# Editing a minibinder against the phosphohistidine phosphatase SixA

The starting design is a largely helical, 85-residue minibinder modelled against SixA from Paraferrimonas.

Target sequence: MSLFLMRHGDASFNASTDEERTLSETGIRQVNAMGCWLSTQAERFDLVCVSPYLRAQQTWQKLNQSINHQGTVHILDELRPNASADDTADLISAMIELHQSRHTLVVSHMPLLGYLCSELLPGTEPKLFATAAIAKIDKKHDGMMLKMQLPKPSPD

Starting binder sequence: QEEEFTAEEQKQIRDFYKKFFEENIEELREIAESDDKFEKLEDYINNLLSNSNQSEAYKKLKSSLPELDIREEFKFFFREFFRSQ

Backbone model:
Amino acid sequence: MSLFLMRHGDASFNASTDEERTLSETGIRQVNAMGCWLSTQAERFDLVCVSPYLRAQQTWQKLNQSINHQGTVHILDELRPNASADDTADLISAMIELHQSRHTLVVSHMPLLGYLCSELLPGTEPKLFATAAIAKIDKKHDGMMLKMQLPKPSPD
Amino acid sequence: QEEEFTAEEQKQIRDFYKKFFEENIEELREIAESDDKFEKLEDYINNLLSNSNQSEAYKKLKSSLPELDIREEFKFFFREFFRSQ
Repeated sequence: MSLFLMRHGDASFNASTDEERTLSETGIRQVNAMGCWLSTQAERFDLVCVSPYLRAQQTWQKLNQSINHQGTVHILDELRPNASADDTADLISAMIELHQSRHTLVVSHMPLLGYLCSELLPGTEPKLFATAAIAKIDKKHDGMMLKMQLPKPSPD
Repeated sequence: QEEEFTAEEQKQIRDFYKKFFEENIEELREIAESDDKFEKLEDYINNLLSNSNQSEAYKKLKSSLPELDIREEFKFFFREFFRSQ
């Protein structure tokens, strides 16, 4: 079982509310790079959960150009920036079990994601995510492993 | 980028927020101790982003570290700073 925790791409402040901030051109390039990387990590995703915030929704939309996910996308209030890491860890774990998910993708925000890592891997300090960064958590027989992947520069 | 924030980059980010919180400690401590700290913190950040002096300091930081979102990092470092007090 692999769980991918992704922070949305870089976003513009040219918006009337925080919820309506959209990806910047930089954010789009970051997310396109990460979509390519995700394609090498899993042939398909069984569970996709995304924050209701527009920048997270756009991140998912761009990722899906590479991933080509055909199933349901779960939009969860528990993935908002200020959501409870305890509650979100419980929810995501329960959804993984319910869906028998082998590859799960979560698109969310800081600070939540930093603390979510600590909830899922007790003893881990809260992580600082760069925009579009992905923490890959692999569940093994006797434990969990975490690796961070940062967006690569666009080759243009 | 293929790596996490470098040690120098992490130090730069942490030093920026530590200095900011130390310089504004009285008001931020009151927020941290309040029952409605989440709403008060949002209001504080909204006012901060309207303040031209604070916006310029952040613009400087972001120009060297474009992978940042001040609204989100502020909340993360606020929680870390007052957890360690």

Helix 4 of the binder lies across SixA, meeting a polar patch around target R7, H8 and R55 and a greasier surface around M110, Y115 and L128. The binder's N-terminal loop rests near target A130 and M148, while helices 2 and 3 reach target N82 and D10, respectively.

All structures and binding effects here are computed estimates that only experiments could confirm. Each step edits the binder and compares the result with the incumbent, the best design so far.

## Step 1: F76V

Problem: Is the interaction with the target likely to be reinforced by F76V?

Solution: No, it is predicted to be severely undermined. In helix 4, the binder's F76 nestles against target M110, P111, Y115, P126 and L128. With valine, no reliable binding arrangement emerges. Valine is probably too small to fill this hydrophobic site, and it suits helices less well. Phenylalanine stays.

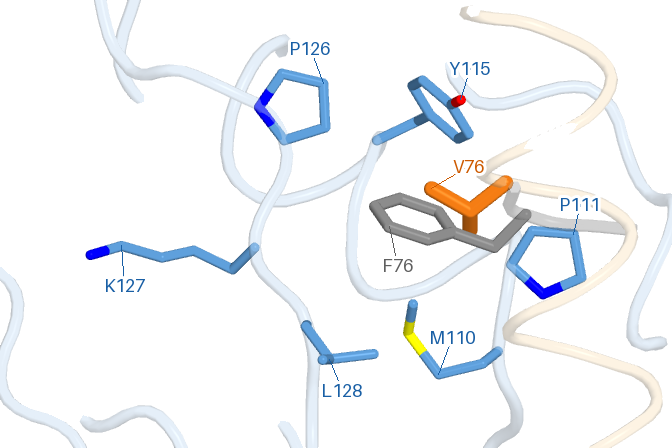
F76V laid onto the earlier pose near target M110, P111, Y115 and L128, with the old side chain gray, the new one orange and target residues blue. The close-ups each come from a single predicted structure, whose polar contacts are dashed; the text counts only contacts that most of the models share.

## Step 2: K62R

Problem: Describe the change in predicted affinity resulting from K62R.

Solution: Predicted affinity holds about steady. Lysine and arginine both form a salt bridge from helix 3 to target D10, so either positive group appears to serve. The binder's E67 backbone adds a hydrogen bond to target T131 without evident benefit, and the incumbent keeps K62.

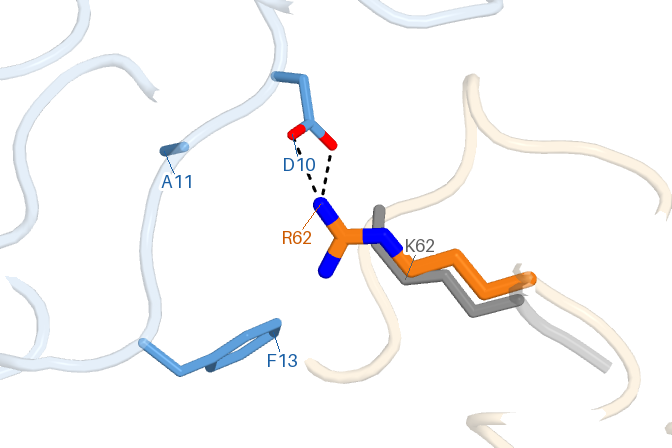
K62R beside target D10, A11 and F13.

## Step 3: A57E

Problem: Should A57E go into the affinity-maturation round?

Solution: Yes, it is predicted to boost binding, and it joins the incumbent. Neither side chain at this helix 3 position makes lasting contact with SixA. Elsewhere, binder E3 gains packing against target K147 and a backbone hydrogen bond with Q149, while binder E67 adds a hydrogen bond to target T131. The effect may be indirect, but the contacts do not reveal how it arises.

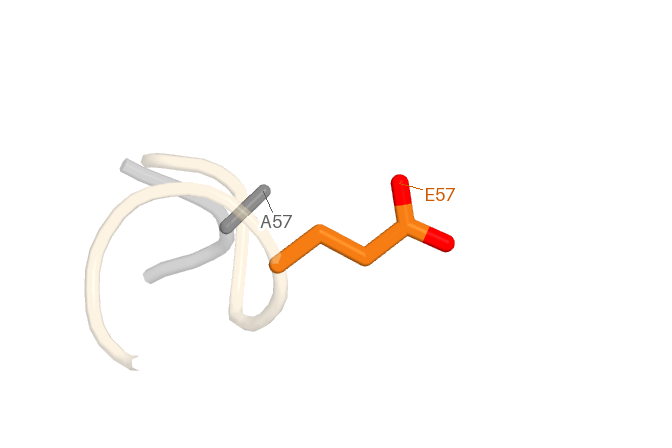
A57E, with the old binder laid onto the new pose and no target residue close enough to draw.

## Step 4: K75M

Problem: True or false: K75M would cost the binder some of its binding to the target.

Solution: False, predicted binding is essentially retained. Methionine leans on target P111 from helix 4 as lysine does, suggesting that this contact needs only a hydrocarbon stretch. Binder E2 and E3 lose contacts with target K152 and Q149, at no clear cost. The edit is not carried forward.

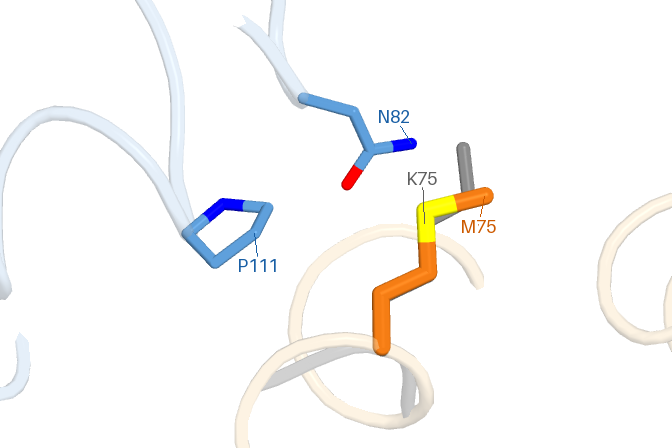
K75M next to target N82 and P111.

## Step 5: Q1S/E4N

Problem: Could you tell me whether the Q1S/E4N variant loses or gains affinity relative to the incumbent?

Solution: It gains predicted affinity and becomes the incumbent. In the N-terminal loop, Q1 has no persistent target contact, and S1 only grazes target K147 and M148. E4 rests on target M148, whereas N4 also packs against F129, A130 and L150 and hydrogen-bonds to the backbone of L128 and A130. Binder E2 and E3 give up contacts with target K152, K147 and Q149.

Asparagine's neutral amide can donate hydrogen bonds and plausibly suits these nonpolar surroundings better than a carboxylate. Still, the edits arrive together, so neither can claim the credit alone.

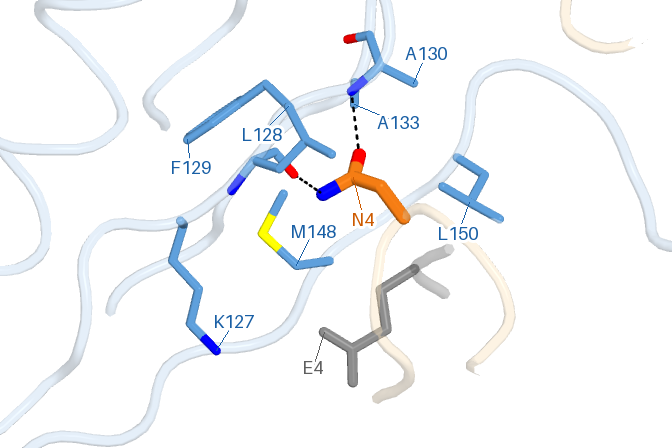
E4N among target L128, F129, A130, M148 and L150.

## Step 6: E67H

Problem: Is E67H likely to strengthen the interaction with the target?

Solution: No, the modelled interaction is left much as it is. In the loop before helix 4, histidine trades glutamate's salt bridge with target K152 for packing against Q30 and P151. Both touch target A130 and make a backbone-to-backbone hydrogen bond with T131, which may matter more than the side chain. E67 remains.

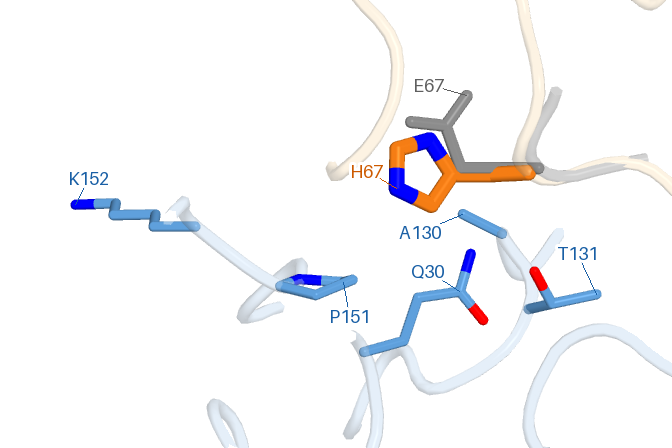
E67H near target Q30, A130, T131, P151 and K152.

## Step 7: I70V

Problem: How does predicted affinity change with I70V?

Solution: It stays about level. Both branched side chains sit against target F13 from helix 4, so isoleucine's extra carbon appears dispensable. With nothing gained, the incumbent keeps I70.

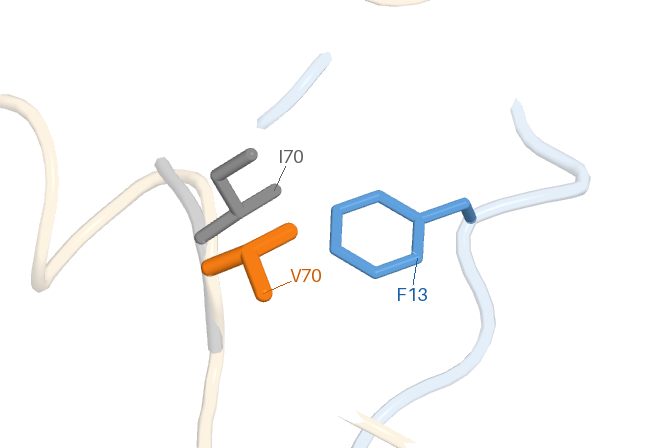
I70V against target F13.

## Step 8: P66K

Problem: Does P66K belong in the affinity-maturation round?

Solution: No, it is predicted to weaken binding. Proline and lysine each only brush target D10 and T131, so the contacts do not explain the loss. Proline may help hold the loop before helix 4 in shape, and it stays.

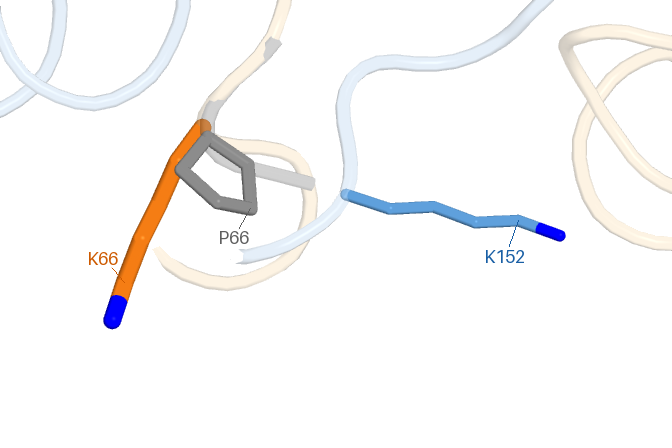
P66K near target K152.

## Step 9: E72Q

Problem: True or false: E72Q would cost the binder some of its grip on the target.

Solution: True, and the predicted loss is large. From helix 4, E72 forms salt bridges with target R7 and R55, hydrogen-bonds to H8, H109 and the M110 backbone, and packs against those last residues too. The glutamine variant cannot be placed with confidence. Since the shapes are so similar, the missing negative charge is the likely cause. E72 is kept.

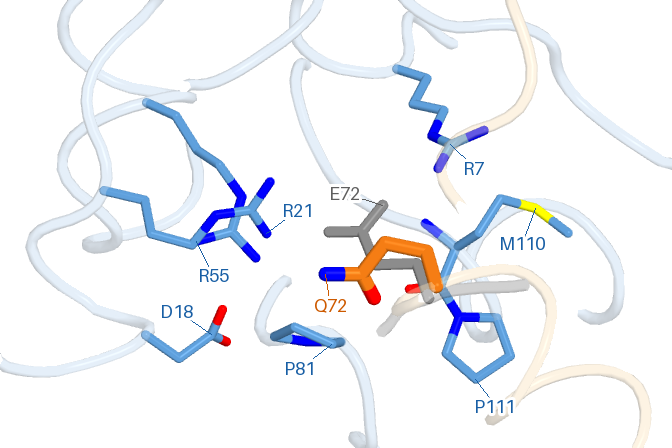
E72Q with target R7, R21, R55 and M110.

## Step 10: E73A

Problem: Does the E73A variant lose or gain affinity relative to the incumbent?

Solution: It loses a great deal of predicted affinity and is dropped. E73, also in helix 4, forms its own salt bridge with target R7. Alanine cannot, and no dependable pose is found. The arginine-bearing patch seems to need an acid here as well as at position 72.

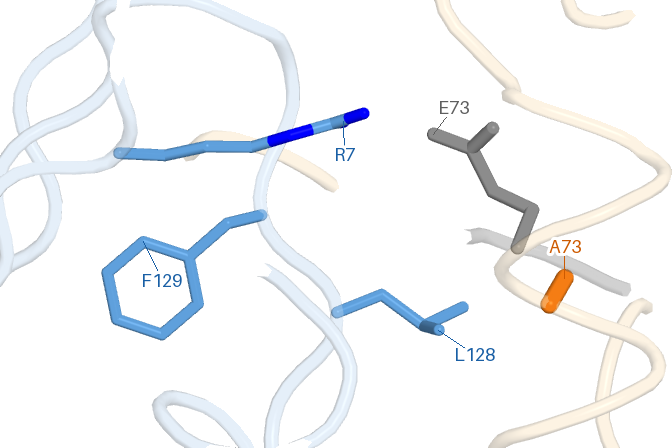
E73A near target R7, L128 and F129.

## Step 11: F5M

Problem: Is the interaction with the target likely to be reinforced by F5M?

Solution: No, it is predicted to be undermined. Both residues reach from the N-terminal loop to target L128 and A130, so the contact partners alone do not account for the drop. A broad, rigid ring may cover this surface better than a flexible chain. F5 stays.

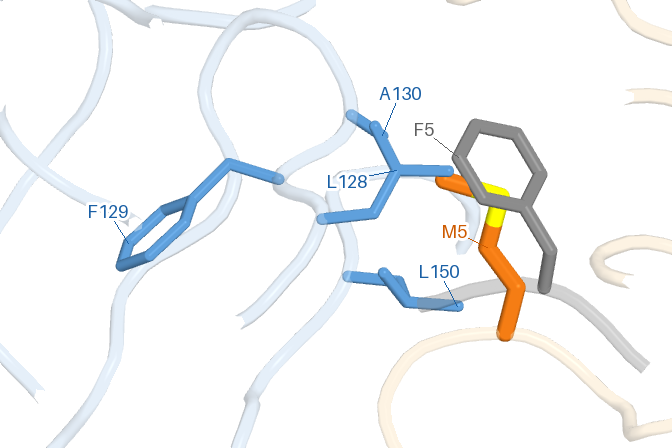
F5M beside target L128, F129, A130 and L150.

## Step 12: E72L

Problem: Describe the change in predicted affinity resulting from E72L.

Solution: Predicted affinity falls sharply, and the edit is discarded. Leucine can reproduce neither glutamate's salt bridges to target R7 and R55 nor its hydrogen bonds to H8 and H109, and no convincing complex forms. Hydrophobic bulk appears to be no substitute for charge here.

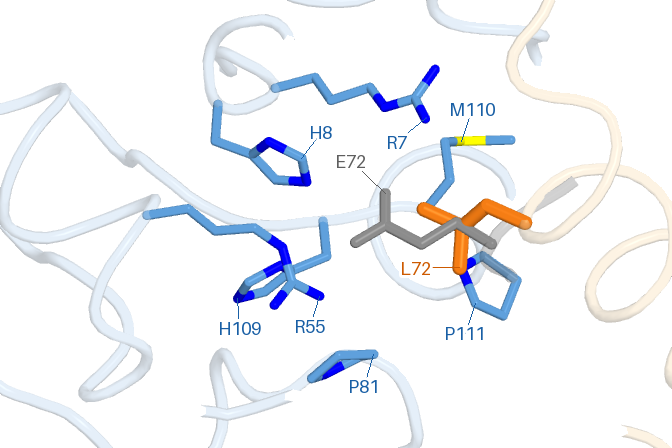
E72L among target R7, H8, R55, H109 and M110.

## Step 13: P66Y

Problem: Should P66Y go into the affinity-maturation round?

Solution: No, modelled binding weakens. Tyrosine keeps proline's glancing contacts with target D10 and T131 and extends to T26 and P153, but just as lightly. Two very different replacements now fare worse, consistent with proline shaping the loop. P66 remains.

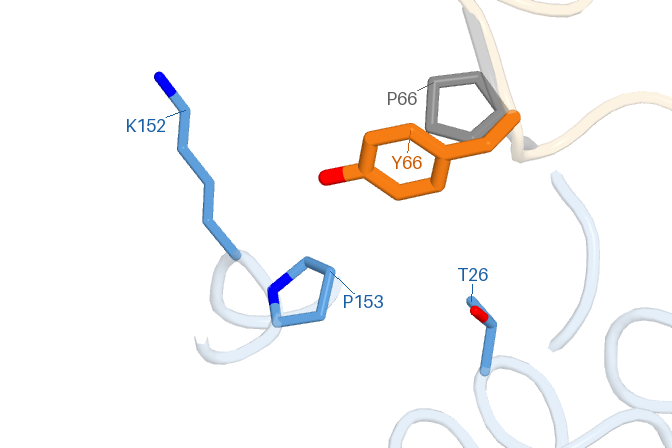
P66Y near target T26, K152 and P153.

## Step 14: K62Q

Problem: True or false: K62Q would cost the binder some of its binding to the target.

Solution: True, much of the predicted binding is lost. The salt bridge to target D10 disappears, leaving glutamine to skim D10 and F13, and binder I70 loses its packing against target F13. Because arginine is tolerated, positive charge looks like the requirement. K62 is retained.

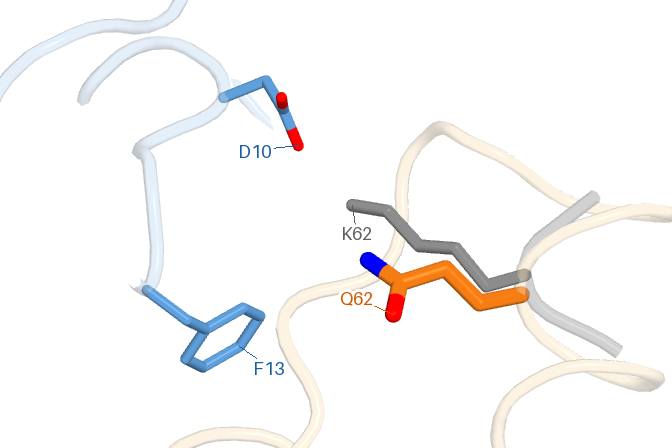
K62Q beside target D10 and F13.

## Step 15: E72I

Problem: Could you tell me whether E72I loses or gains affinity against the incumbent?

Solution: It loses heavily in predicted affinity and is set aside. Isoleucine offers no polar partner to target R7, R55, H8 or H109, and the binder again has no trustworthy placement. Glutamine, leucine and isoleucine all lack the carboxylate, which points to it as the essential feature.

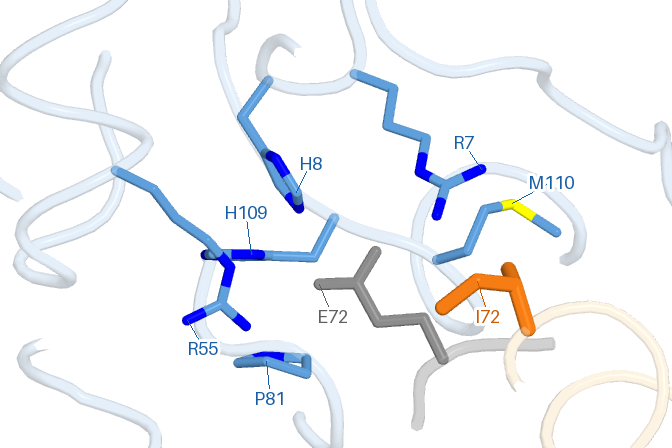
E72I among target R7, H8, R55 and H109.

## Step 16: E73D

Problem: Is E73D likely to reinforce the interaction with the target?

Solution: Yes, the modelled interaction is stronger, and this variant becomes the incumbent. Unlike alanine, aspartate preserves the salt bridge with target R7. Binder K75 gains a hydrogen bond to target N82, while binder N4 loses its bond to the target L128 backbone. The shorter acid may let helix 4 settle more favorably, though the contacts do not establish this.

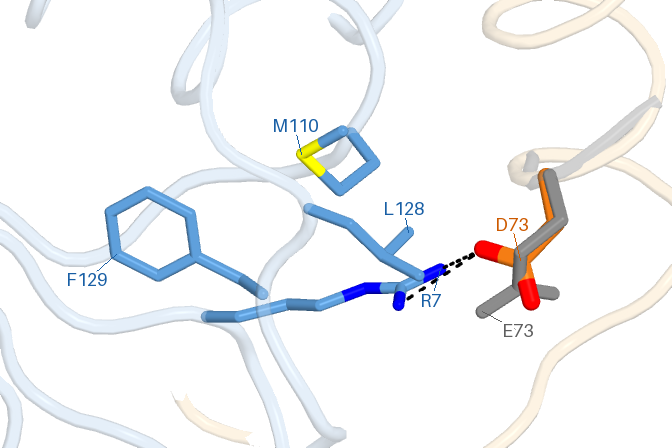
E73D near target R7, M110, L128 and F129.

## What SixA wants from a binder

The best design carries Q1S/E4N/A57E/E73D and is predicted to bind far better than the starting one, with a confidently modelled interface.

Final binder sequence: SEENFTAEEQKQIRDFYKKFFEENIEELREIAESDDKFEKLEDYINNLLSNSNQSEEYKKLKSSLPELDIREDFKFFFREFFRSQ

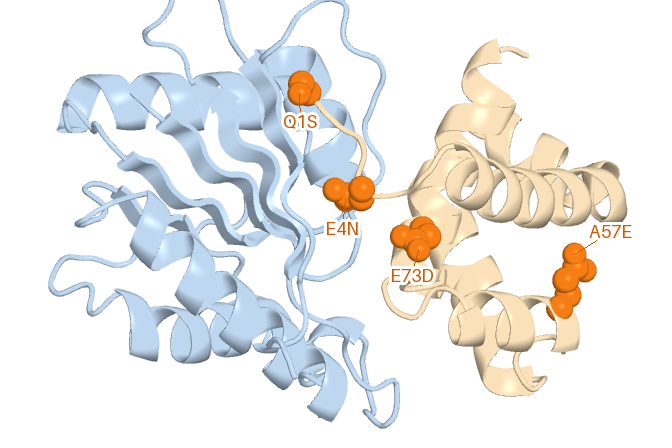
The final complex, with the target pale blue, the binder pale orange and the side chains that differ from the start as orange spheres.

The predictions favor a pair of acids in helix 4: glutamate at binder position 72, facing target R7, R55 and the nearby histidines, and preferably aspartate at 73, facing R7. They also favor lysine or arginine at 62, opposite target D10. For hydrophobic packing, they prefer phenylalanine at 76, against target M110, P111, Y115 and L128, and at 5, against L128 and A130.

Away from these anchors, the models favor proline at 66, glutamate at 57, and S1 with N4 as a pair. Positions 67, 70 and 75 tolerate the substitutions tried. The predictions argue most strongly against removing the charge at 62, 72 or 73, or shrinking the ring at 76 to a small side chain.